Side-chain replacements in a minibinder against ribonuclease VapC

The target is VapC, a bacterial ribonuclease. Its sequence, which may cover just one domain, is: MISLDTTFLIDLQREMAGTGVGPASRWLTENEEDCGVCAICLGELAEGLPQPDHPVLDYLLQRFVLLPVDRSVALSYGKLVRLLRSRGKLIGTNDLWIAATALAHGIPLLTRNLEELRQVPGLRVMTY

The starting binder has 63 residues and two helices: GKPMTRAEKDKAGRLSDRVELAEHLWTNAVVADAPDDTQEDLREVFERARGRLLRHLRRTAAR

Here is the predicted structure of the unmutated complex.
């Protein structure tokens, strides 16, 4: 399984609505792995949609696995914050939750934010 | 062969969704009269996606 970040979901939505080829849809068509969507990423996507019942939400939830913030994710987040604080690293709160979700599931994160997310110990980072 | 497992059915569904998306991208490029290189690239993407689905279906049928 591969966890999809917010930027990927935004790119995919735009590419599906448009008439052109894009890197997110191209990556998805060539990927055989199951994909997960972190609850925080779903929320960030929904914030930017023109309406709360936008069809892309049904598309994603029918095809991708929703990764909720449960006890395991919450504890992974706490461990990650302590570790990064001890190293003096600053990563945005939402990005930390997204990383913690991927870590708790033991899966890579697909993102274009390589510079920041490669600072997260143990996180496998992929790009598109 | 044996009936498909849940995992095999799930993978078939995923691969089918990938084919559908690839066909959509290629069709849109043709309708939009995209450059020949882009149309050919997308045709190849579609053929690869279709090949993965067919290979999976053949493998599960032979089991």
């Amino acid at each position: 399984m591969i966890s999809l970040d917010t930027t990927f979901l935004i790119d995919l939505q735009r590419e599906m609505a448009g008439t052109g080829v894009g890197p997110a849809s191209r990556w998805l068509t060539e990927n055989e792995e199951d994909c997960g969507v972190c609850a925080i990423c779903l929320g960030e996507l929904a914030e930017g949609l023109p309406q709360p019942d936008h069809p892309v939400l049904d598309y994603l939830l029918q095809r991708f696995v929703l990764l909720p913030v449960d006890r395991s994710v919450a504890l992974s987040y706490g461990k990650l914050v302590r570790l990064l604080r001890s190293r003096g690293k600053l990563i945005g709160t939402n990005d930390l939750w997204i990383a913690a979700t991927a870590l708790a599931h033991g899966i890579p994160l697909l993102t274009r934010n390589l510079e920041e997310l490669r600072q997260v110990p143990g996180l496998r980072v992929m790009t598109y | 062969g044996k009936p498909m497992t849940r995992a095999e059915k799930d993978k078939a569904g995923r691969l089918s969704d990938r084919v559908e998306l690839a066909e959509h991208l290629w069709t849109n490029a043709v309708v939009a009269d995209a450059p020949d290189d882009t149309q050919e690239d997308l045709r190849e993407v579609f053929e690869r996606a279709r090949g993965r689905l067919l290979r999976h279906l053949r493998r599960t049928a032979a089991r």

The site spans target helix residues M16, S25, R26, L28, T29, E30 and R63, together with the loops G18 to V21 and N31 to D34. All structures and binding effects described here are predicted by computation, and none has been measured in a laboratory.

Each variant is made from the template, the best design so far, and compared with it. Replacements are carried forward only when a variant becomes the new template. Residues belong to the binder unless marked as the target's.

1. A22 rests against target T29, and R48 forms a salt bridge with target E30. Is predicted binding tighter, looser or the same with A22V/R48Y? Much looser. The variant cannot be placed reliably on the target. Valine may crowd T29, and tyrosine gives up the charge pair, but their effects cannot be separated.

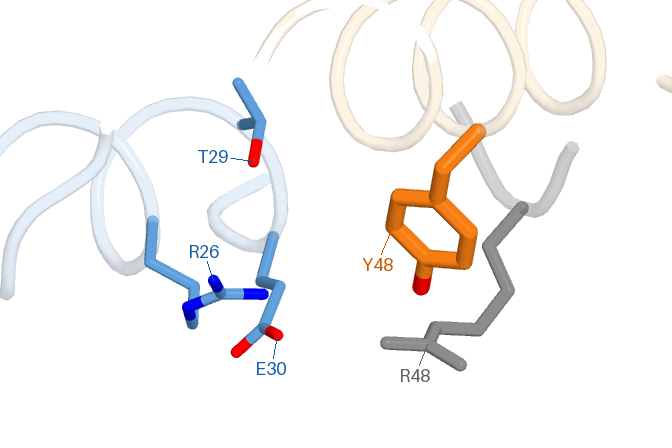
R48Y near target R26, T29 and E30, with the old side chain in gray, the new one in orange and target residues in blue. These views use one predicted model apiece and draw its polar contacts as dashes; a bond that most other predictions lack is treated as absent in the text.

2. D17, in the first helix, lies against target R63 and pairs with its charge. If we introduce D17G, should we expect the binder to improve? No, expect a decline. Its position becomes uncertain, perhaps because glycine both removes the salt bridge and makes the helix less stable.

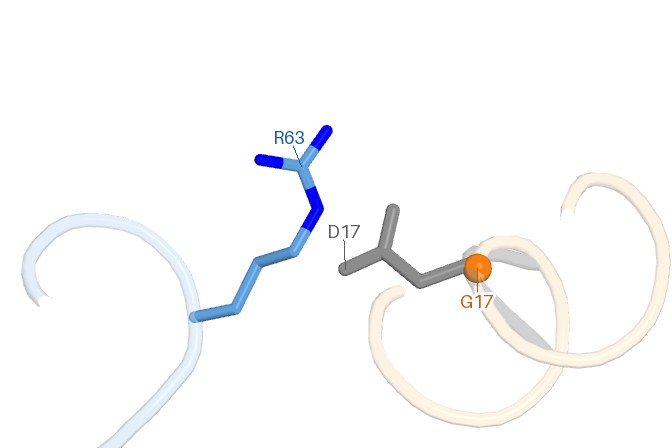
D17G beside target R63, with the variant laid onto the template's pose.

3. R18, in the first helix, hydrogen bonds to the backbone of target L28, N31 and E33 and leans on target L28 and T29. Does modelled binding survive R18H intact? No, it weakens greatly. No dependable arrangement emerges. Histidine is probably too short to reach the backbone oxygens that arginine's broad tip can bridge.

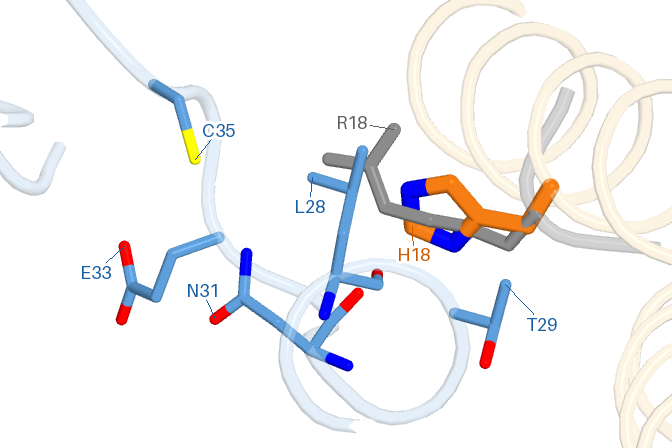
R18H with target L28, T29, N31, E33 and C35.

4. L15 touches target E32, while D41, in the second helix, forms a salt bridge with target R26. Does L15I/D41E give better predicted affinity than the template has? No, far poorer affinity. The new contacts are unresolved. Both replacements look mild, but isoleucine branches nearer the backbone and glutamate carries its charge farther out, so either might disturb the fit.

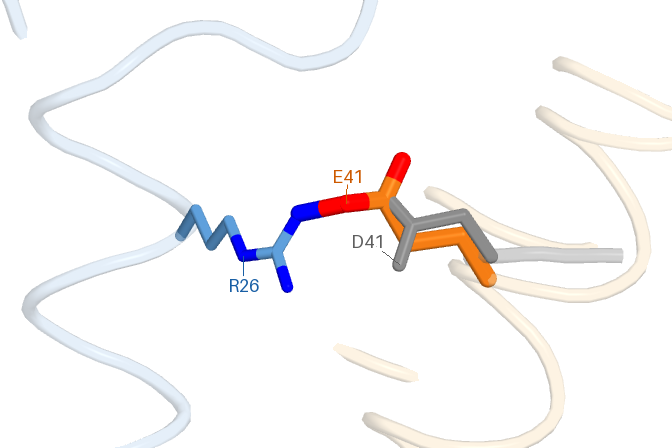
D41E beside target R26.

5. R48E reverses the charge of the second-helix partner of target E30. Is this variant predicted to bind less or more avidly than the template? Far less avidly. It finds no clear seat on the target. The likely reason is that an attraction to E30 turns into repulsion between two acids.

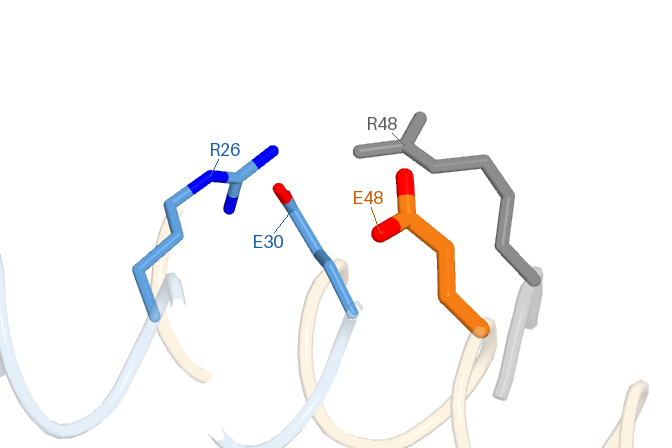
R48E with target R26 and E30.

6. E20 only grazes target R63, whereas D41 pairs with target R26. What is the computed verdict on E20D/D41Q: tighter, looser or unchanged binding? Looser. The binder's placement is in doubt. Neutral glutamine cannot keep the salt bridge, though the shorter aspartate, less suited to a helix, may also contribute.

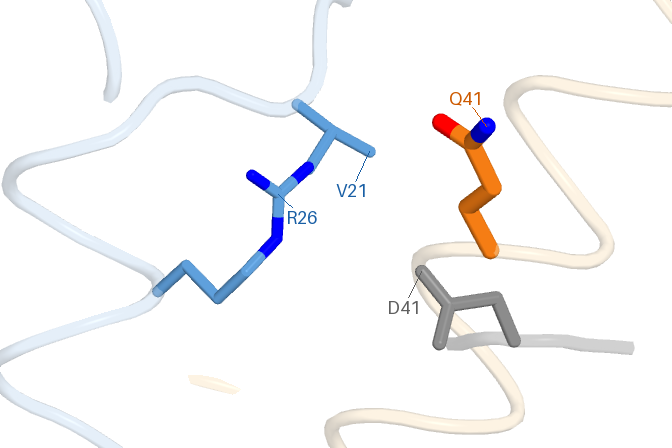
D41Q with target V21 and R26.

7. A49, in the second helix, makes slight contact with target T29. Should we expect an improvement from A49R? No, expect a steep decline. No well-defined complex results. A long, charged arginine probably has too little room where this helix passes the target.

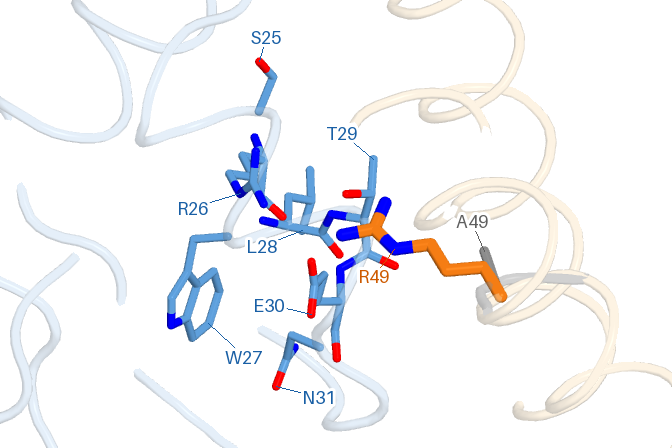
A49R near target S25 through N31, with the variant laid onto the template's pose.

8. R18 holds the backbone of target L28, N31 and E33, and E20 brushes target R63. Does predicted binding come through R18Q/E20M intact? No, it weakens sharply. The contacts cannot be assigned with confidence. Losing arginine's hydrogen bonds is a plausible cause, although this pair alone cannot establish that.

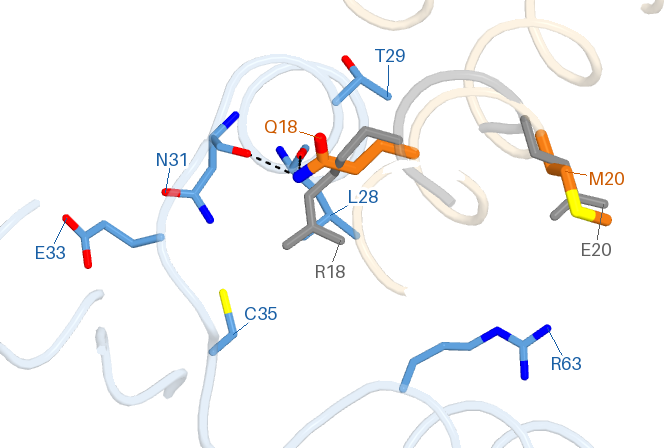
R18Q/E20M with target L28, T29, N31, E33, C35 and R63.

9. A29, in the first helix, has no lasting contact with the target, and A49 just reaches target T29. Does A29F/A49L raise the computed affinity? No, it is far poorer. The model gives no trustworthy bound position. Either larger side chain could obstruct the approach to the target or upset the packing of the binder's own helices.

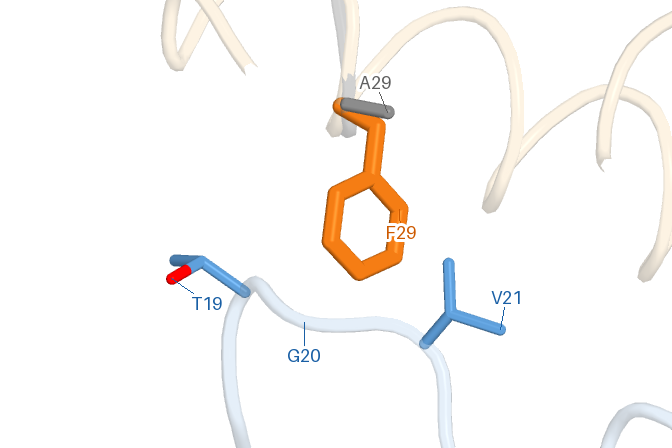
A29F near target T19, G20 and V21, with the variant laid onto the template's pose.

10. R18Q alone replaces the arginine that bonds to the backbone of target L28, N31 and E33. Should this variant bind less or more avidly? Far less avidly, by prediction. Its placement is unsettled, and R18Q proves enough for a large decline without E20M. Glutamine can donate hydrogen bonds but seems to lack the necessary reach or charge.

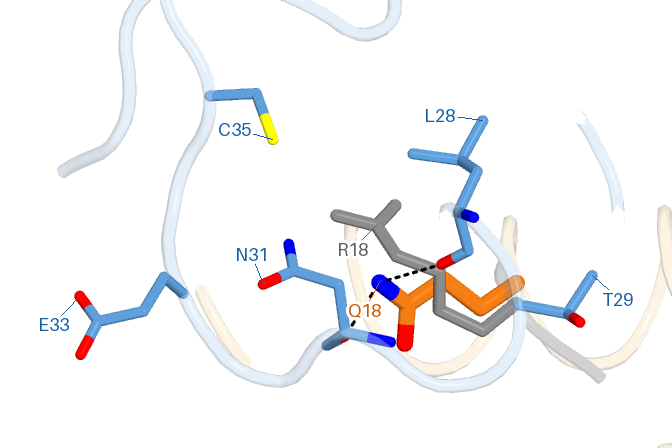
R18Q with target L28, T29, N31, E33 and C35.

11. R52, in the second helix, hydrogen bonds to the backbone of target T29 and lies against target E30 and E32. Does R52K leave modelled binding tighter, looser or the same? Much looser. No reliable interface appears. Since lysine keeps the positive charge, arginine's length and flat hydrogen-bonding group probably matter here.

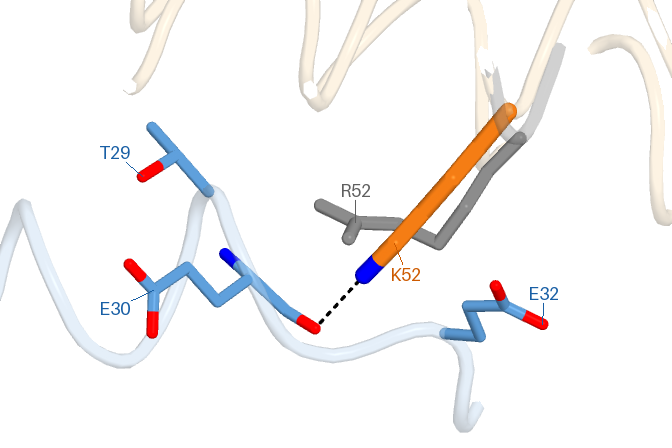
R52K with target T29, E30 and E32.

12. Besides bonding to the target backbone, R18 presses against target L28 and T29. If we introduce R18M, should the binder improve? No, a large decline is expected. The bound arrangement is unclear. Methionine offers a long side chain for packing but no hydrogen-bond donor, which suggests that packing alone is insufficient.

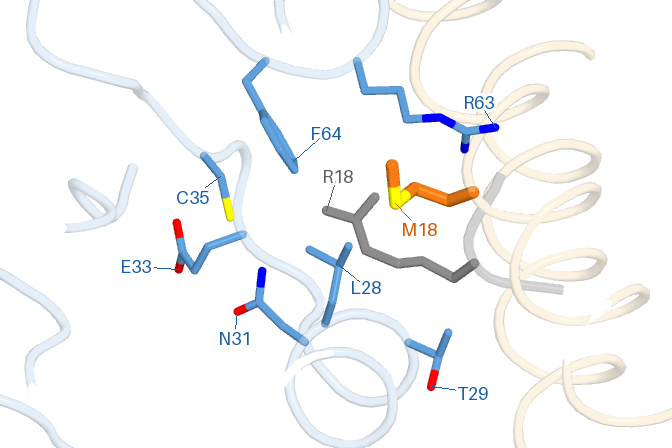
R18M with target L28, T29, N31, E33, C35, R63 and F64.

13. N28, late in the first helix, touches target loop residue T19. Does computed binding survive N28E intact? No, it weakens. There are no dependable contacts to explain why. Glutamate is longer, negative and unable to donate a side-chain hydrogen bond, which may suit the loop's backbone oxygens poorly.

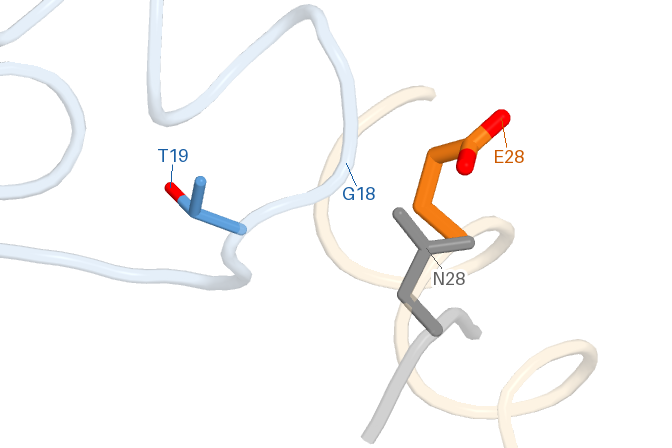
N28E with target G18 and T19.

14. L25, in the first helix, sits against target S25, and D41 pairs with target R26. Does L25T/D41E give better predicted affinity than the template? No, far poorer affinity. The variant has no settled position. Threonine loses hydrophobic surface and favors helices less. D41E now features in two large declines, but it is isolated in neither.

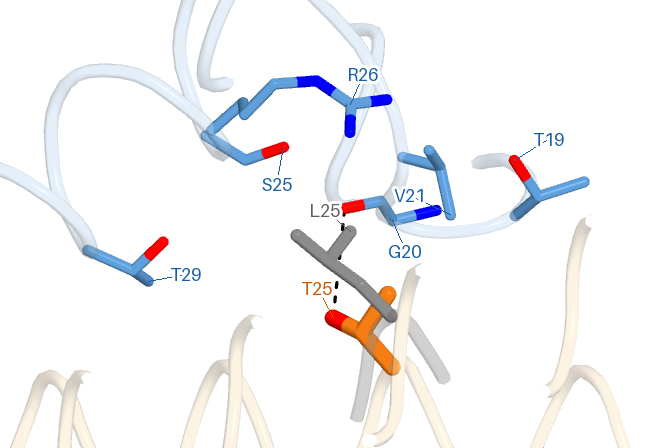
L25T with target T19, G20, V21, S25, R26 and T29.

15. K2, in the loop at the start of the chain, makes no persistent contact with the target. Is the K2L variant predicted to bind less or more avidly? More avidly, and it becomes the template. L2 has no regular target partner either, so the contacts do not explain the gain.

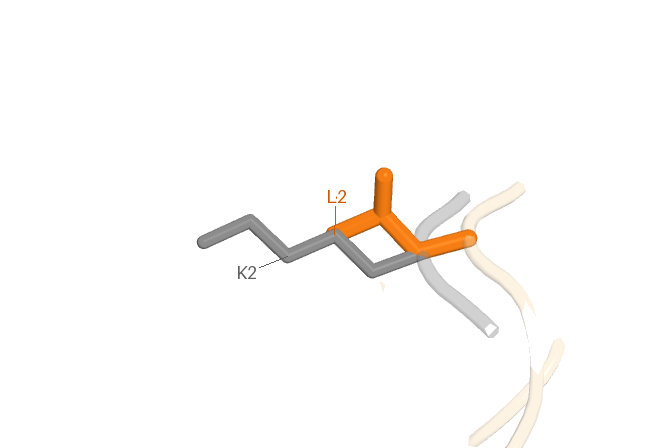
K2L, with no target residue close enough to be drawn.

16. R18 bonds to the backbone of target L28, N31 and E33, and both it and A22 touch target T29. What is the predicted verdict on R18K/A22V: tighter, looser or the same? Much looser than the K2L template. The complex is poorly defined. Lysine may fail to reproduce arginine's hydrogen bonds, valine may crowd T29, or both.

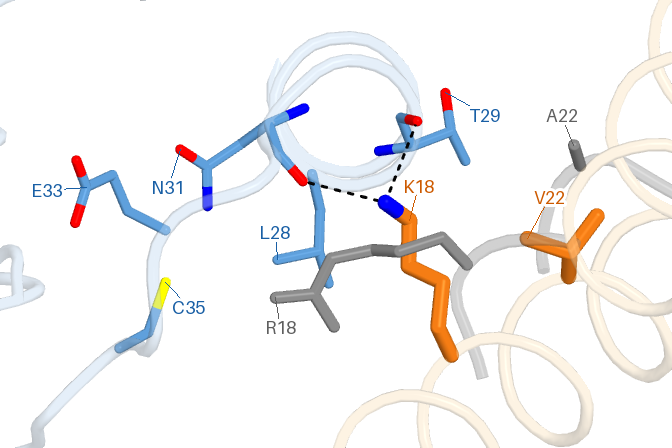
R18K/A22V with target L28, T29, N31, E33 and C35.

17. R14, in the first helix, hydrogen bonds to the backbone of target E32 and rests on target D34. Should we expect R14Y to improve the binder? No, expect a large decline. Where the variant sits is uncertain. A neutral aromatic ring is probably a poor substitute for a flexible, positive side chain beside this acidic loop.

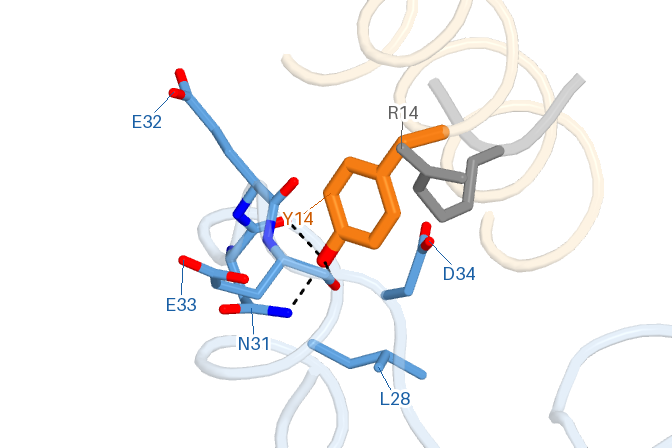
R14Y with target L28 and N31 through D34.

18. Neither D10, in the first helix, nor T60, in the second, touches the target consistently. Does predicted binding survive D10N/T60V intact? Yes, and it improves, so both replacements join K2L in the template. Neither new residue gains a lasting contact that would explain this. Removing a negative charge might ease the approach to the target's acidic loop, but either replacement could be responsible.

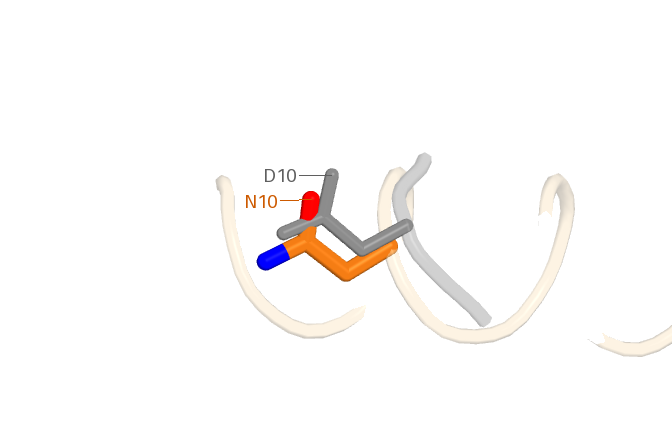
D10N, with no target residue close enough to be drawn.

19. L42, in the second helix, lies against target V21. Does L42A give better computed affinity than the template has? Yes, far better affinity, and the replacement is kept. A42 only skims V21, while the first helix changes its contacts. L25 moves from target S25 to target V21, H24 meets target M16, and N28 hydrogen bonds to that methionine's backbone. A22 loses its contact with target T29. The smaller side chain probably makes room for the target loop to settle against the first helix.

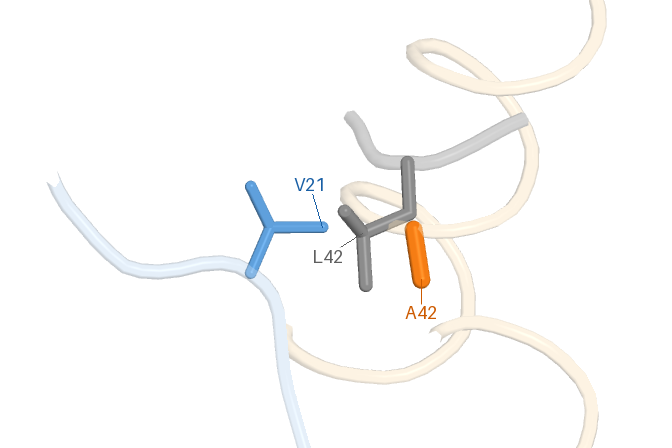
L42A beside target V21.

The best design overall carries K2L/D10N/L42A/T60V and is predicted to bind far better than the starting design, with a confidently modelled interface. Its sequence is: GLPMTRAEKNKAGRLSDRVELAEHLWTNAVVADAPDDTQEDAREVFERARGRLLRHLRRVAAR

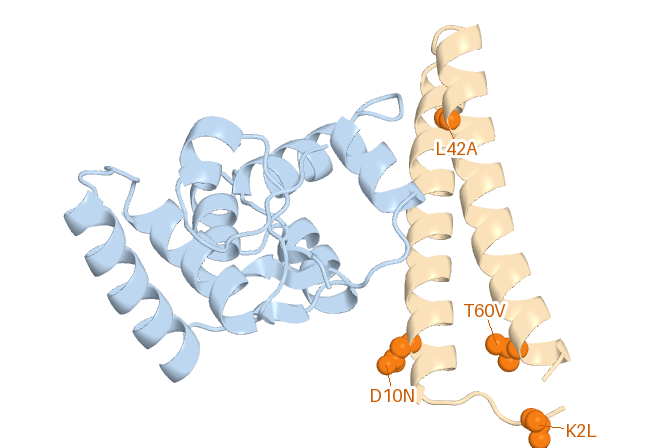
The whole final complex, with the target in pale blue, the binder in pale orange and the side chains that differ from the start as orange spheres.

What does this target want from a binder? The predictions favor arginines at 14, 18 and 52, which hydrogen bond to the target backbone where a helix runs into the acidic loop. Histidine, glutamine and methionine each fall far short at 18, and even lysine does at 52. Complementary charges surround these anchors: K11 pairs with target E32, R48 with target E30, D41 with target R26, and E20 with target R63, which D17 also touches.

Along the rest of the site, the predictions favor nonpolar packing and further backbone hydrogen bonds. L21 meets target M16, L28 and T29, L25 and V45 meet target V21, and A32 meets target T19. H24 and N28 bond to the backbone of target M16, and N28 also reaches that of target G18. Alanine is strongly preferred to leucine at 42. K2L and the D10N/T60V pair are favored too, without an explanation from contacts.

The predictions argue against replacing the anchoring arginines, putting glutamate at 28 or 48, putting glycine at 17, or putting arginine at 49. Extra bulk at 22 and 29 is also suspect, though that evidence comes only from paired replacements.